# Fitting a minibinder to a bacterial dehydratase

A binder to bacterial 3-hydroxyacyl-ACP dehydratase faces a mixed surface, with greasy and aromatic side chains lying among charged ones. Covering the former is favorable, but stripping water from the latter is costly unless they gain a partner. Here a script edited a 66-residue minibinder in steps, each built on and compared with the incumbent, the best design so far. All structures and binding effects below were computed, not measured.

Target sequence: MKFPVPAERLIPHRLPMRLIETLESCDGETGVVRVRSDFGNPFIEGDGTLAAPALLELLAQSYAAVQGYADCCAGEPMRRGYLVGARRVEFFHAAKAKDSLKVEVHAVGSFQGFVVVEGKVLRDGVLLAKGSFKLWIVPNESLRG

Starting binder: VNWKEIAKGLSPEQAAQLLTIYQIDKALKKKKSKENDGVVVLDYEQKDEVLVEIKNIDPKVFKDYD

The two are predicted to dock like this:
């Protein structure tokens, strides 16, 4: 599969909840994702900025794309994932819906379907948010029985 | 953010994710009102009770959401 890969092919999220556009690169541990920069983001505050938790959702969906890429390469179906925790997530600057954003994520470790991920949200190289978070990645075996 | 409007048309899995985002937003707004400026730092852990609900979400709980 050749980069950039459309996120629609890698994660189950659909509009309006799919906030990312493409997986730009992935080396098996670290992924770089391009964020959608259009009016479609539902998490817009009255002042035109993205609600801070939207940045955290960007991080979660970006790792889901990394996982989806690995699943695709292994011939496995994409899996559902849930954001279940966030640790020391720092919010430095607000983003606007039309900003050109990128996300960098990498897995730190995993245990029984939970994955701890570290990531950053960037606007033109400027750090907007960073931290670590925990995802629950639903095993396909539990869905199929 | 219009949370009710976002929730319309979502699958049960998407709605559970939205609930988590909503809870985080409430936590952040509480902290932001105290700090005014500067870096906001979030620590959030989904309660065990909610984690069980996410893993065992019954589609029936989302019937007639509109």
């Amino acid at each position: 599969m050749k980069f950039p890969v459309p996120a629609e092919r890698l994660i189950p999220h659909r509009l309006p909840m799919r906030l990312i556009e493409t997986l730009e690169s992935c080396d098996g541990e670290t992924g770089v994702v391009r964020v959608r920069s259009d009016f479609g983001n539902p998490f817009i505050e009255g002042d035109g900025t993205l609600a801070a938790p939207a940045l955290l959702e960007l991080l979660a969906q970006s790792y889901a794309a990394v996982q989806g890429y690995a699943d695709c390469c292994a011939g496995e179906p994409m899996r559902r994932g849930y954001l279940v925790g966030a640790r020391r997530v720092e919010f430095f600057h607000a983003a606007k819906a039309k900003d050109s954003l990128k996300v960098e994520v990498h897995a730190v470790g995993s245990f029984q379907g939970f994955v701890v991920v570290e990531g950053k949200v960037l606007r033109d190289g400027v750090l907007l948010a960073k931290g670590s978070f925990k995802l629950w990645i639903v095993p396909n075996e539990s869905l199929r029985g | 953010v219009n949370w009710k409007e976002i929730a319309k048309g979502l699958s049960p899995e998407q709605a559970a994710q939205l609930l988590t985002i909503y809870q985080i937003d409430k936590a952040l707004k509480k902290k932001k009102s105290k700090e005014n400026d500067g870096v906001v730092v979030l620590d959030y852990e989904q309660k065990d009770e909610v984690l069980v609900e996410i893993k065992n979400i019954d589609p029936k709980v989302f019937k007639d959401y509109d």

## The second helix and the amino terminus

The first step changed Leu28 to Ile and Lys29 to Arg in the binder's second helix. The pair was predicted to help binding and became the incumbent. The starting design had no reliable placement on the target, but now Ile28 rested against target Ala52, Pro53 and Phe91, and Arg29 formed a salt bridge with target Glu45. Either the nonpolar fit or the charge pairing could have settled the pose.

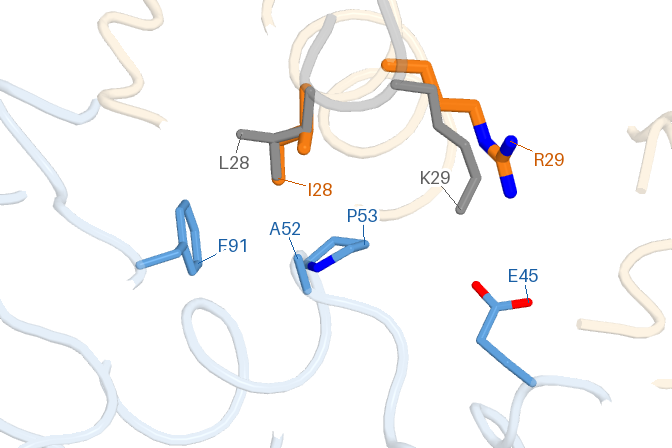
Leu28 to Ile and Lys29 to Arg near target Glu45, Ala52, Pro53 and Phe91, with old side chains gray, new ones orange and target residues blue. Only one of the repeated predictions is pictured each time, with dashes for its possible hydrogen bonds; some don't hold up in repeat predictions, and the text doesn't count them.

With Thr20 to Ile and Lys31 to Glu, in the same helix, predicted affinity exceeded the incumbent's, and both were kept. Thr20 had only grazed target Leu83, whereas Ile20 lay against target Tyr82, plausibly a good use of a wholly nonpolar side chain. Position 31 had no lasting contact in either form, and binder Val1 and Trp3 loosened from target Phe43.

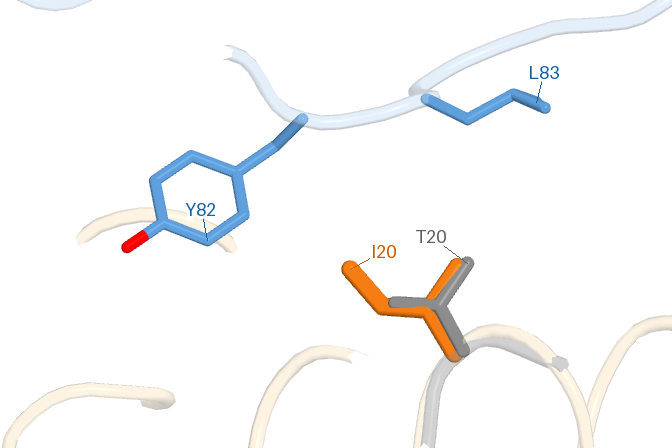
Thr20 to Ile beside target Tyr82 and Leu83.

Val1 to Thr, at the amino terminus, came with Leu18 to Phe in the second helix. Modelled target engagement fell, and the pair was dropped. Thr1 hydrogen-bonded to target Glu45, as Val1's backbone had. Leu18 had covered target Met17 and Phe43, but Phe18 merely brushed Met17, and binder Ile6 also left Phe43. The rigid ring may have fitted this patch poorly.

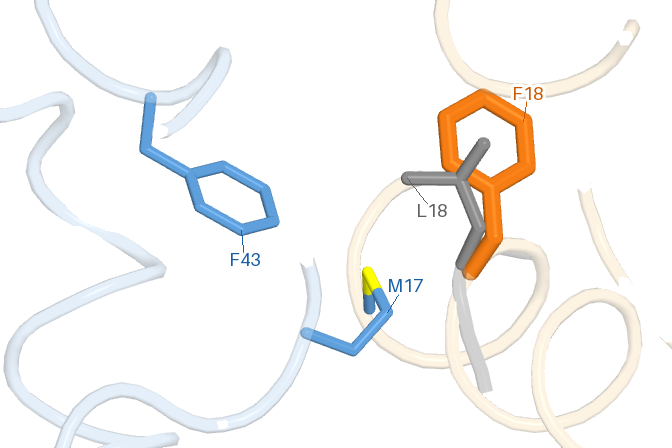
Leu18 to Phe beside target Met17 and Phe43.

Given Ile21 to Tyr, midway along that helix, the binder was expected to bind far worse, so Ile stayed. It had touched target Phe43, Pro53 and Glu57. Tyr added a hydrogen bond to Glu57 but lost Phe43, while binder Leu10 and Gln14 lost contacts with the target loop spanning Arg14 to Met17. The bulky ring probably shifted the helix, at a cost the new bond could not repay.

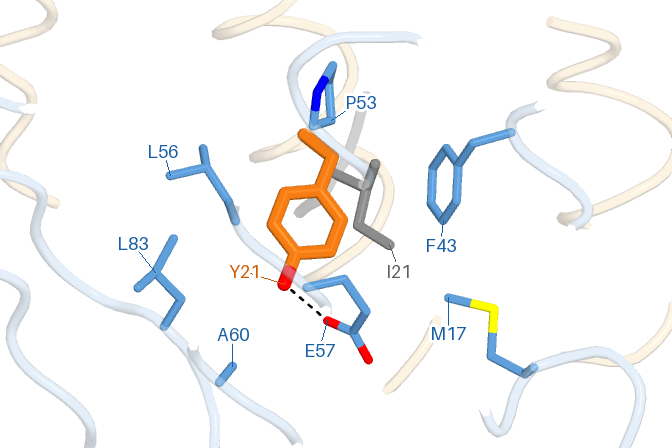
Ile21 to Tyr among target Met17, Phe43, Pro53 and Glu57.

Asp25 to Leu in the second helix, together with Glu45 to Thr in the binder's strand, appeared to hurt predicted binding greatly and was discarded. Asp25 had sat against target Pro53, and binder Glu45 had skimmed target Val84, Gly85 and Lys134. With both acids gone, no dependable pose remained to show which mattered.

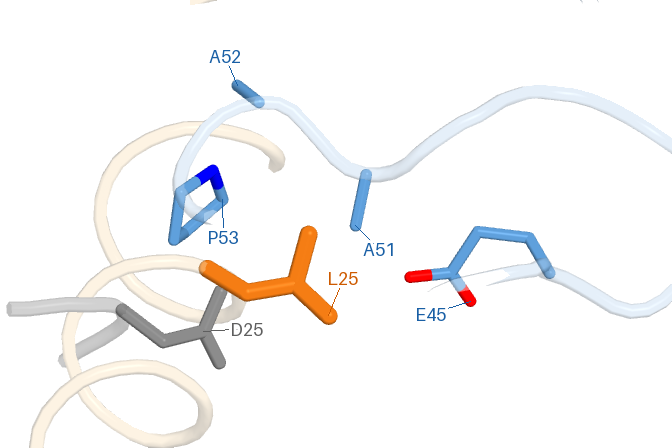
Asp25 to Leu near target Glu45, Ala51, Ala52 and Pro53.

The computed affinity conferred by Trp3 to Leu, in the first helix, and Ile20 to Phe trailed far behind the incumbent's. Neither was kept. Trp3 had lightly touched target Phe43 and Ile20 had leaned on target Tyr82, but the edited binder could not be placed with confidence. Crowding at position 20 and a loss of support for the first helix were both possible causes.

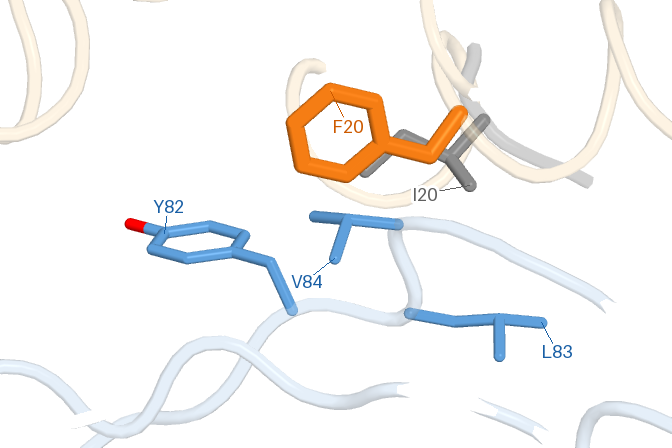
Ile20 to Phe near target Tyr82, Leu83 and Val84.

Ser11 to Thr, in the loop between these helices, improved predicted engagement and joined the incumbent. Neither residue held a steady contact with the target, so the contacts did not explain the gain.

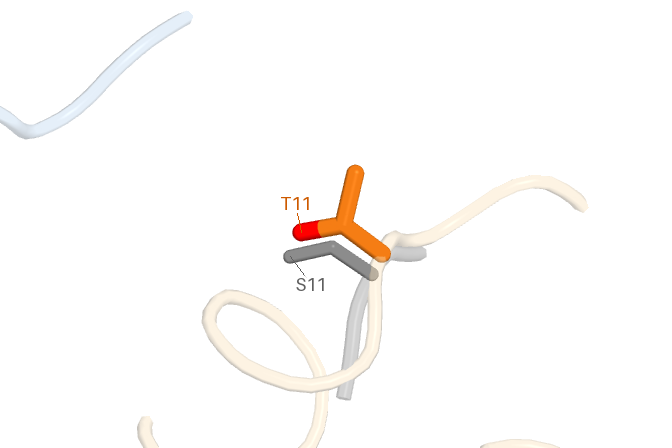
Ser11 to Thr, with no target residue near enough to be drawn.

## The strand and the helix beside it

With Ile21 to Val and Val39 to Phe, just before the binder's strand, the design was expected to bind much worse, and the incumbent stood. Val21 still met target Phe43, Pro53 and Glu57, and Phe39 kept its predecessor's partners, target Glu90 and Phe92. Binder Leu10 lost target Met17, but such small changes hardly accounted for so large a drop.

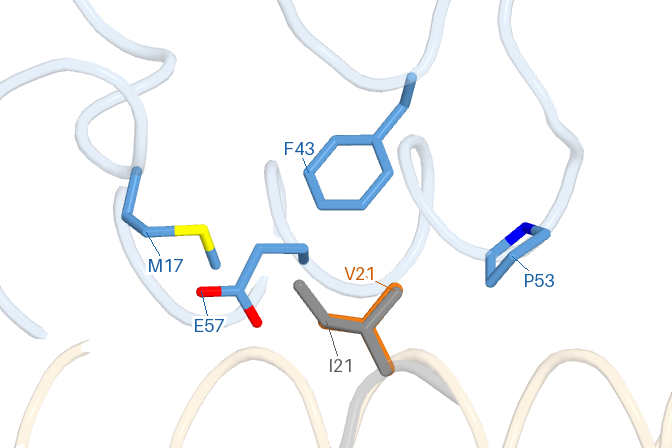
Ile21 to Val near target Met17, Phe43, Pro53 and Glu57.

The next step combined Val1 to Met, Ile24 to Val, Tyr44 to Trp and Gln46 to Leu. The set was predicted to help binding and was carried forward. In the strand, Trp44 preserved Tyr's backbone hydrogen bond with target Ala86 and also spread over target Leu83 through Ala86. Just past the strand, Leu46 kept Gln's backbone bond and packing with target Val84.

In the second helix, Val24 retained target Pro53 and Leu56 but released Leu83, which binder Ile20 now touched. Met1 traded a backbone bond to target Glu45 for packing against target Phe43. Broader nonpolar coverage may explain the gain, though no edit was tested alone.

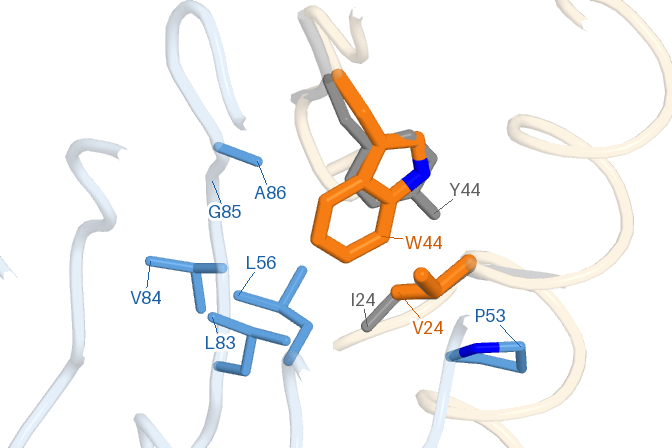
Tyr44 to Trp and Ile24 to Val near target Pro53, Leu56 and Leu83 through Ala86.

For Gln17 to Glu, in the second helix, predicted affinity roughly equalled the incumbent's, and Gln stayed. It had hydrogen-bonded to the backbone of target Gly81, whereas Glu touched target His13 and Met17 and formed a salt bridge with Arg80. One polar interaction apparently substituted for another.

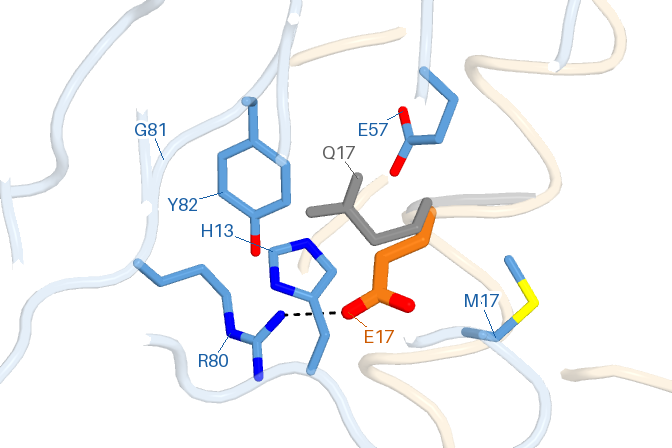
Gln17 to Glu near target His13, Met17, Arg80 and Gly81.

Val41 to Ala, in the strand, left modelled engagement about the same and was not adopted. Val had rested on target Arg88 and Glu90, while Ala only grazed Val89 and Glu90. Packing against those long, charged side chains seemed to be worth little.

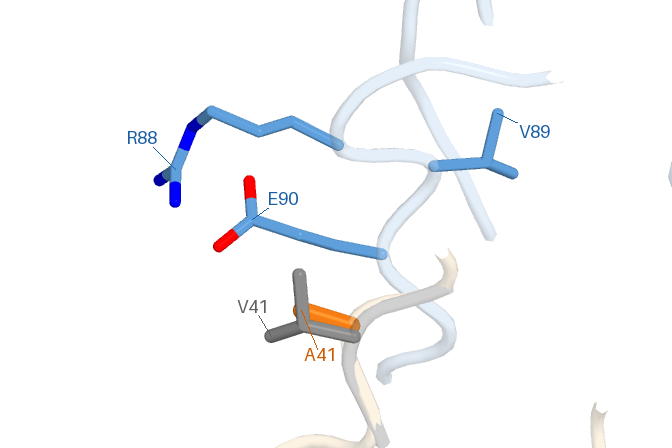
Val41 to Ala beside target Arg88, Val89 and Glu90.

Given Ile28 to Asp and Leu46 to Lys, the binder was expected to bind far worse, and both were rejected. Asp28 barely reached Ile's partners, target Ala52, Pro53 and Phe91. Lys46 maintained the contacts with target Val84, but binder Leu42 and Trp44 lost their packing on target Ala86. Placing charges against nonpolar surface probably carried a dehydration cost, though the two edits were not separated.

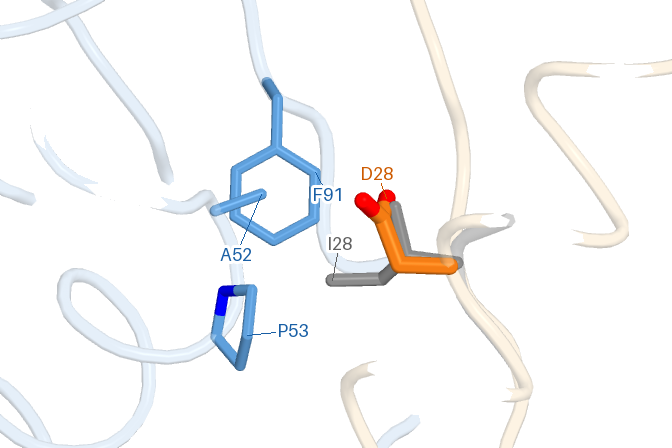
Ile28 to Asp facing target Ala52, Pro53 and Phe91.

Changing the binder's Glu45 to Lys seemed not to matter for predicted binding, so Glu remained. Its salt bridge with target Lys134 gave way to faint contact with target Val84 and Gly85. Tolerance of a charge reversal suggested that the bridge added little, perhaps because water competed for both partners.

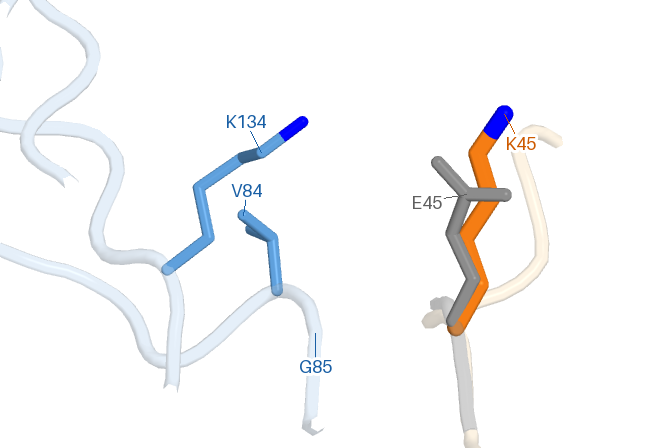
Binder Glu45 to Lys near target Val84, Gly85 and Lys134.

The computed affinity with Val39 to Asp approximately matched the incumbent's, and Val was retained. Both residues lay against target Phe92. This loop position may have been exposed enough for an acid to stay hydrated.

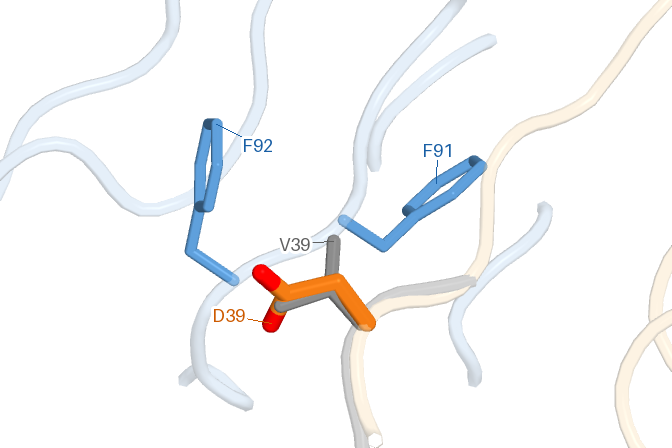
Val39 to Asp beside target Phe91 and Phe92.

Another step joined Ile28 to Val, Leu42 to Phe, Leu51 to Met and Lys55 to Leu. Predicted engagement dropped sharply, and the set was discarded. Val28 lost target Pro53. Phe42 kept the backbone bonds with target Arg88 and Val89 and the packing on Phe91, but exchanged Ala86 for Leu56 and Val89. In the third helix, Met51 gave up target Trp136 and only brushed Val84, while position 55, formerly free, reached target Tyr82. Reshaping several nonpolar contacts at once may have spoiled their joint fit.

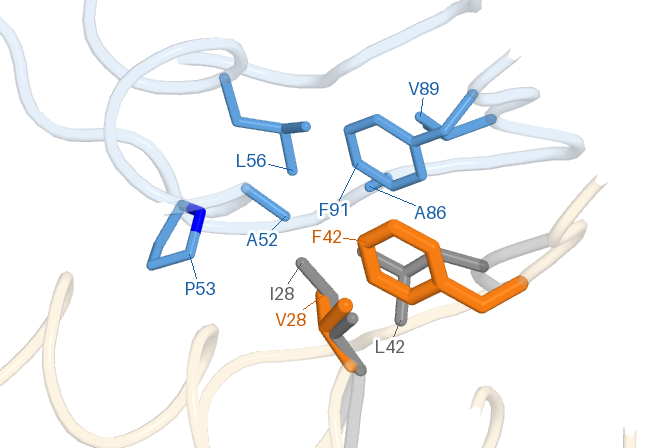
Leu42 to Phe and Ile28 to Val near target Ala52, Pro53, Leu56, Ala86, Val89 and Phe91.

## The rim near target Arg80

With Glu13 to Lys, early in the second helix, the binder was expected to bind better, and the edit was kept. Both residues lay against target Arg80, and Lys brought a like charge close to it, which should be unfavorable. However, binder Asp58 gained packing and a hydrogen bond with target Tyr82, and Met1 reached target Glu45. The benefit may have been indirect, with Asp58 settling in once a nearby acid was gone.

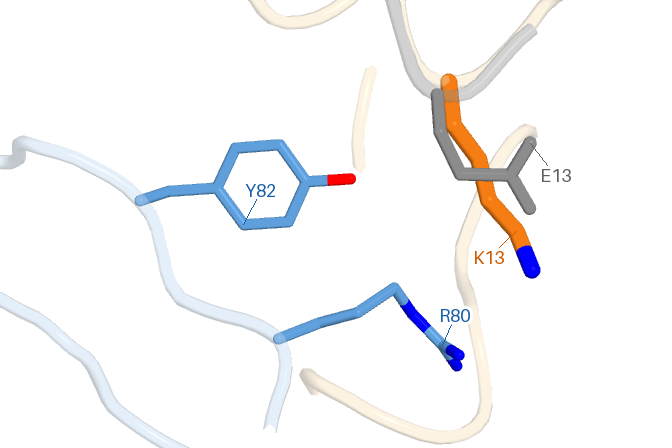
Glu13 to Lys beside target Arg80 and Tyr82.

## What this target wants

That design was the best overall, with a confidently modelled interface and predicted binding far better than at the start.

Final binder: MNWKEIAKGLTPKQAAQLLIIYQVDKAIRKEKSKENDGVVVLDWELKDEVLVEIKNIDPKVFKDYD

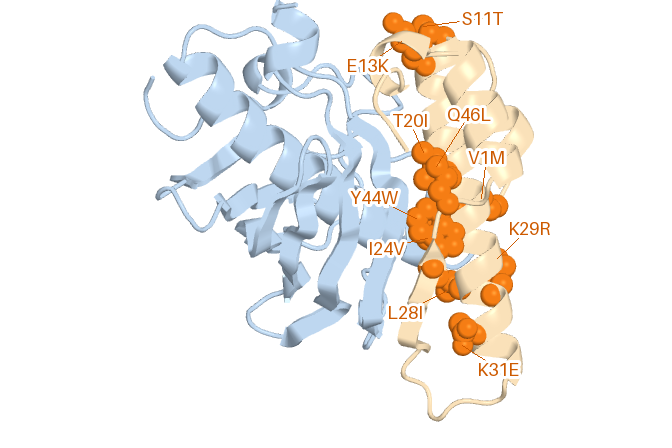
The whole final complex, with the target pale blue, the binder pale orange and side chains that differ from the start as orange spheres.

The predictions favored a helix with a closely fitted aliphatic face: binder Leu18 on target Met17 and Phe43, Ile20 on Tyr82 and Leu83, Ile21 between Phe43, Pro53 and Glu57, Val24 on Pro53, and Ile28 on Ala52, Pro53 and Phe91. Alongside it, binder residues 40 to 46 paired backbones with the target strand from Val84 to Phe91, with nonpolar Leu42, Trp44 and Leu46 covering it. Binder Val61, Phe62 and Tyr65, never edited, extended the interface around target Tyr82 and Trp136.

Among charged residues, the favored design paired binder Arg29 with target Glu45 and Asp58 with Arg80, retained Asp25, and had Lys rather than Glu at 13. Binder positions 17, 39, 41 and 45 each tolerated a substitution.

The predictions argued most directly against Tyr at binder position 21. Rings at 18, 20, 39 or 42, Val at 21 or 28, Leu at 25 and charges at 28 or 46 also warrant caution, although each was tried only alongside other edits. A new hydrogen bond or salt bridge did not by itself promise better predicted binding.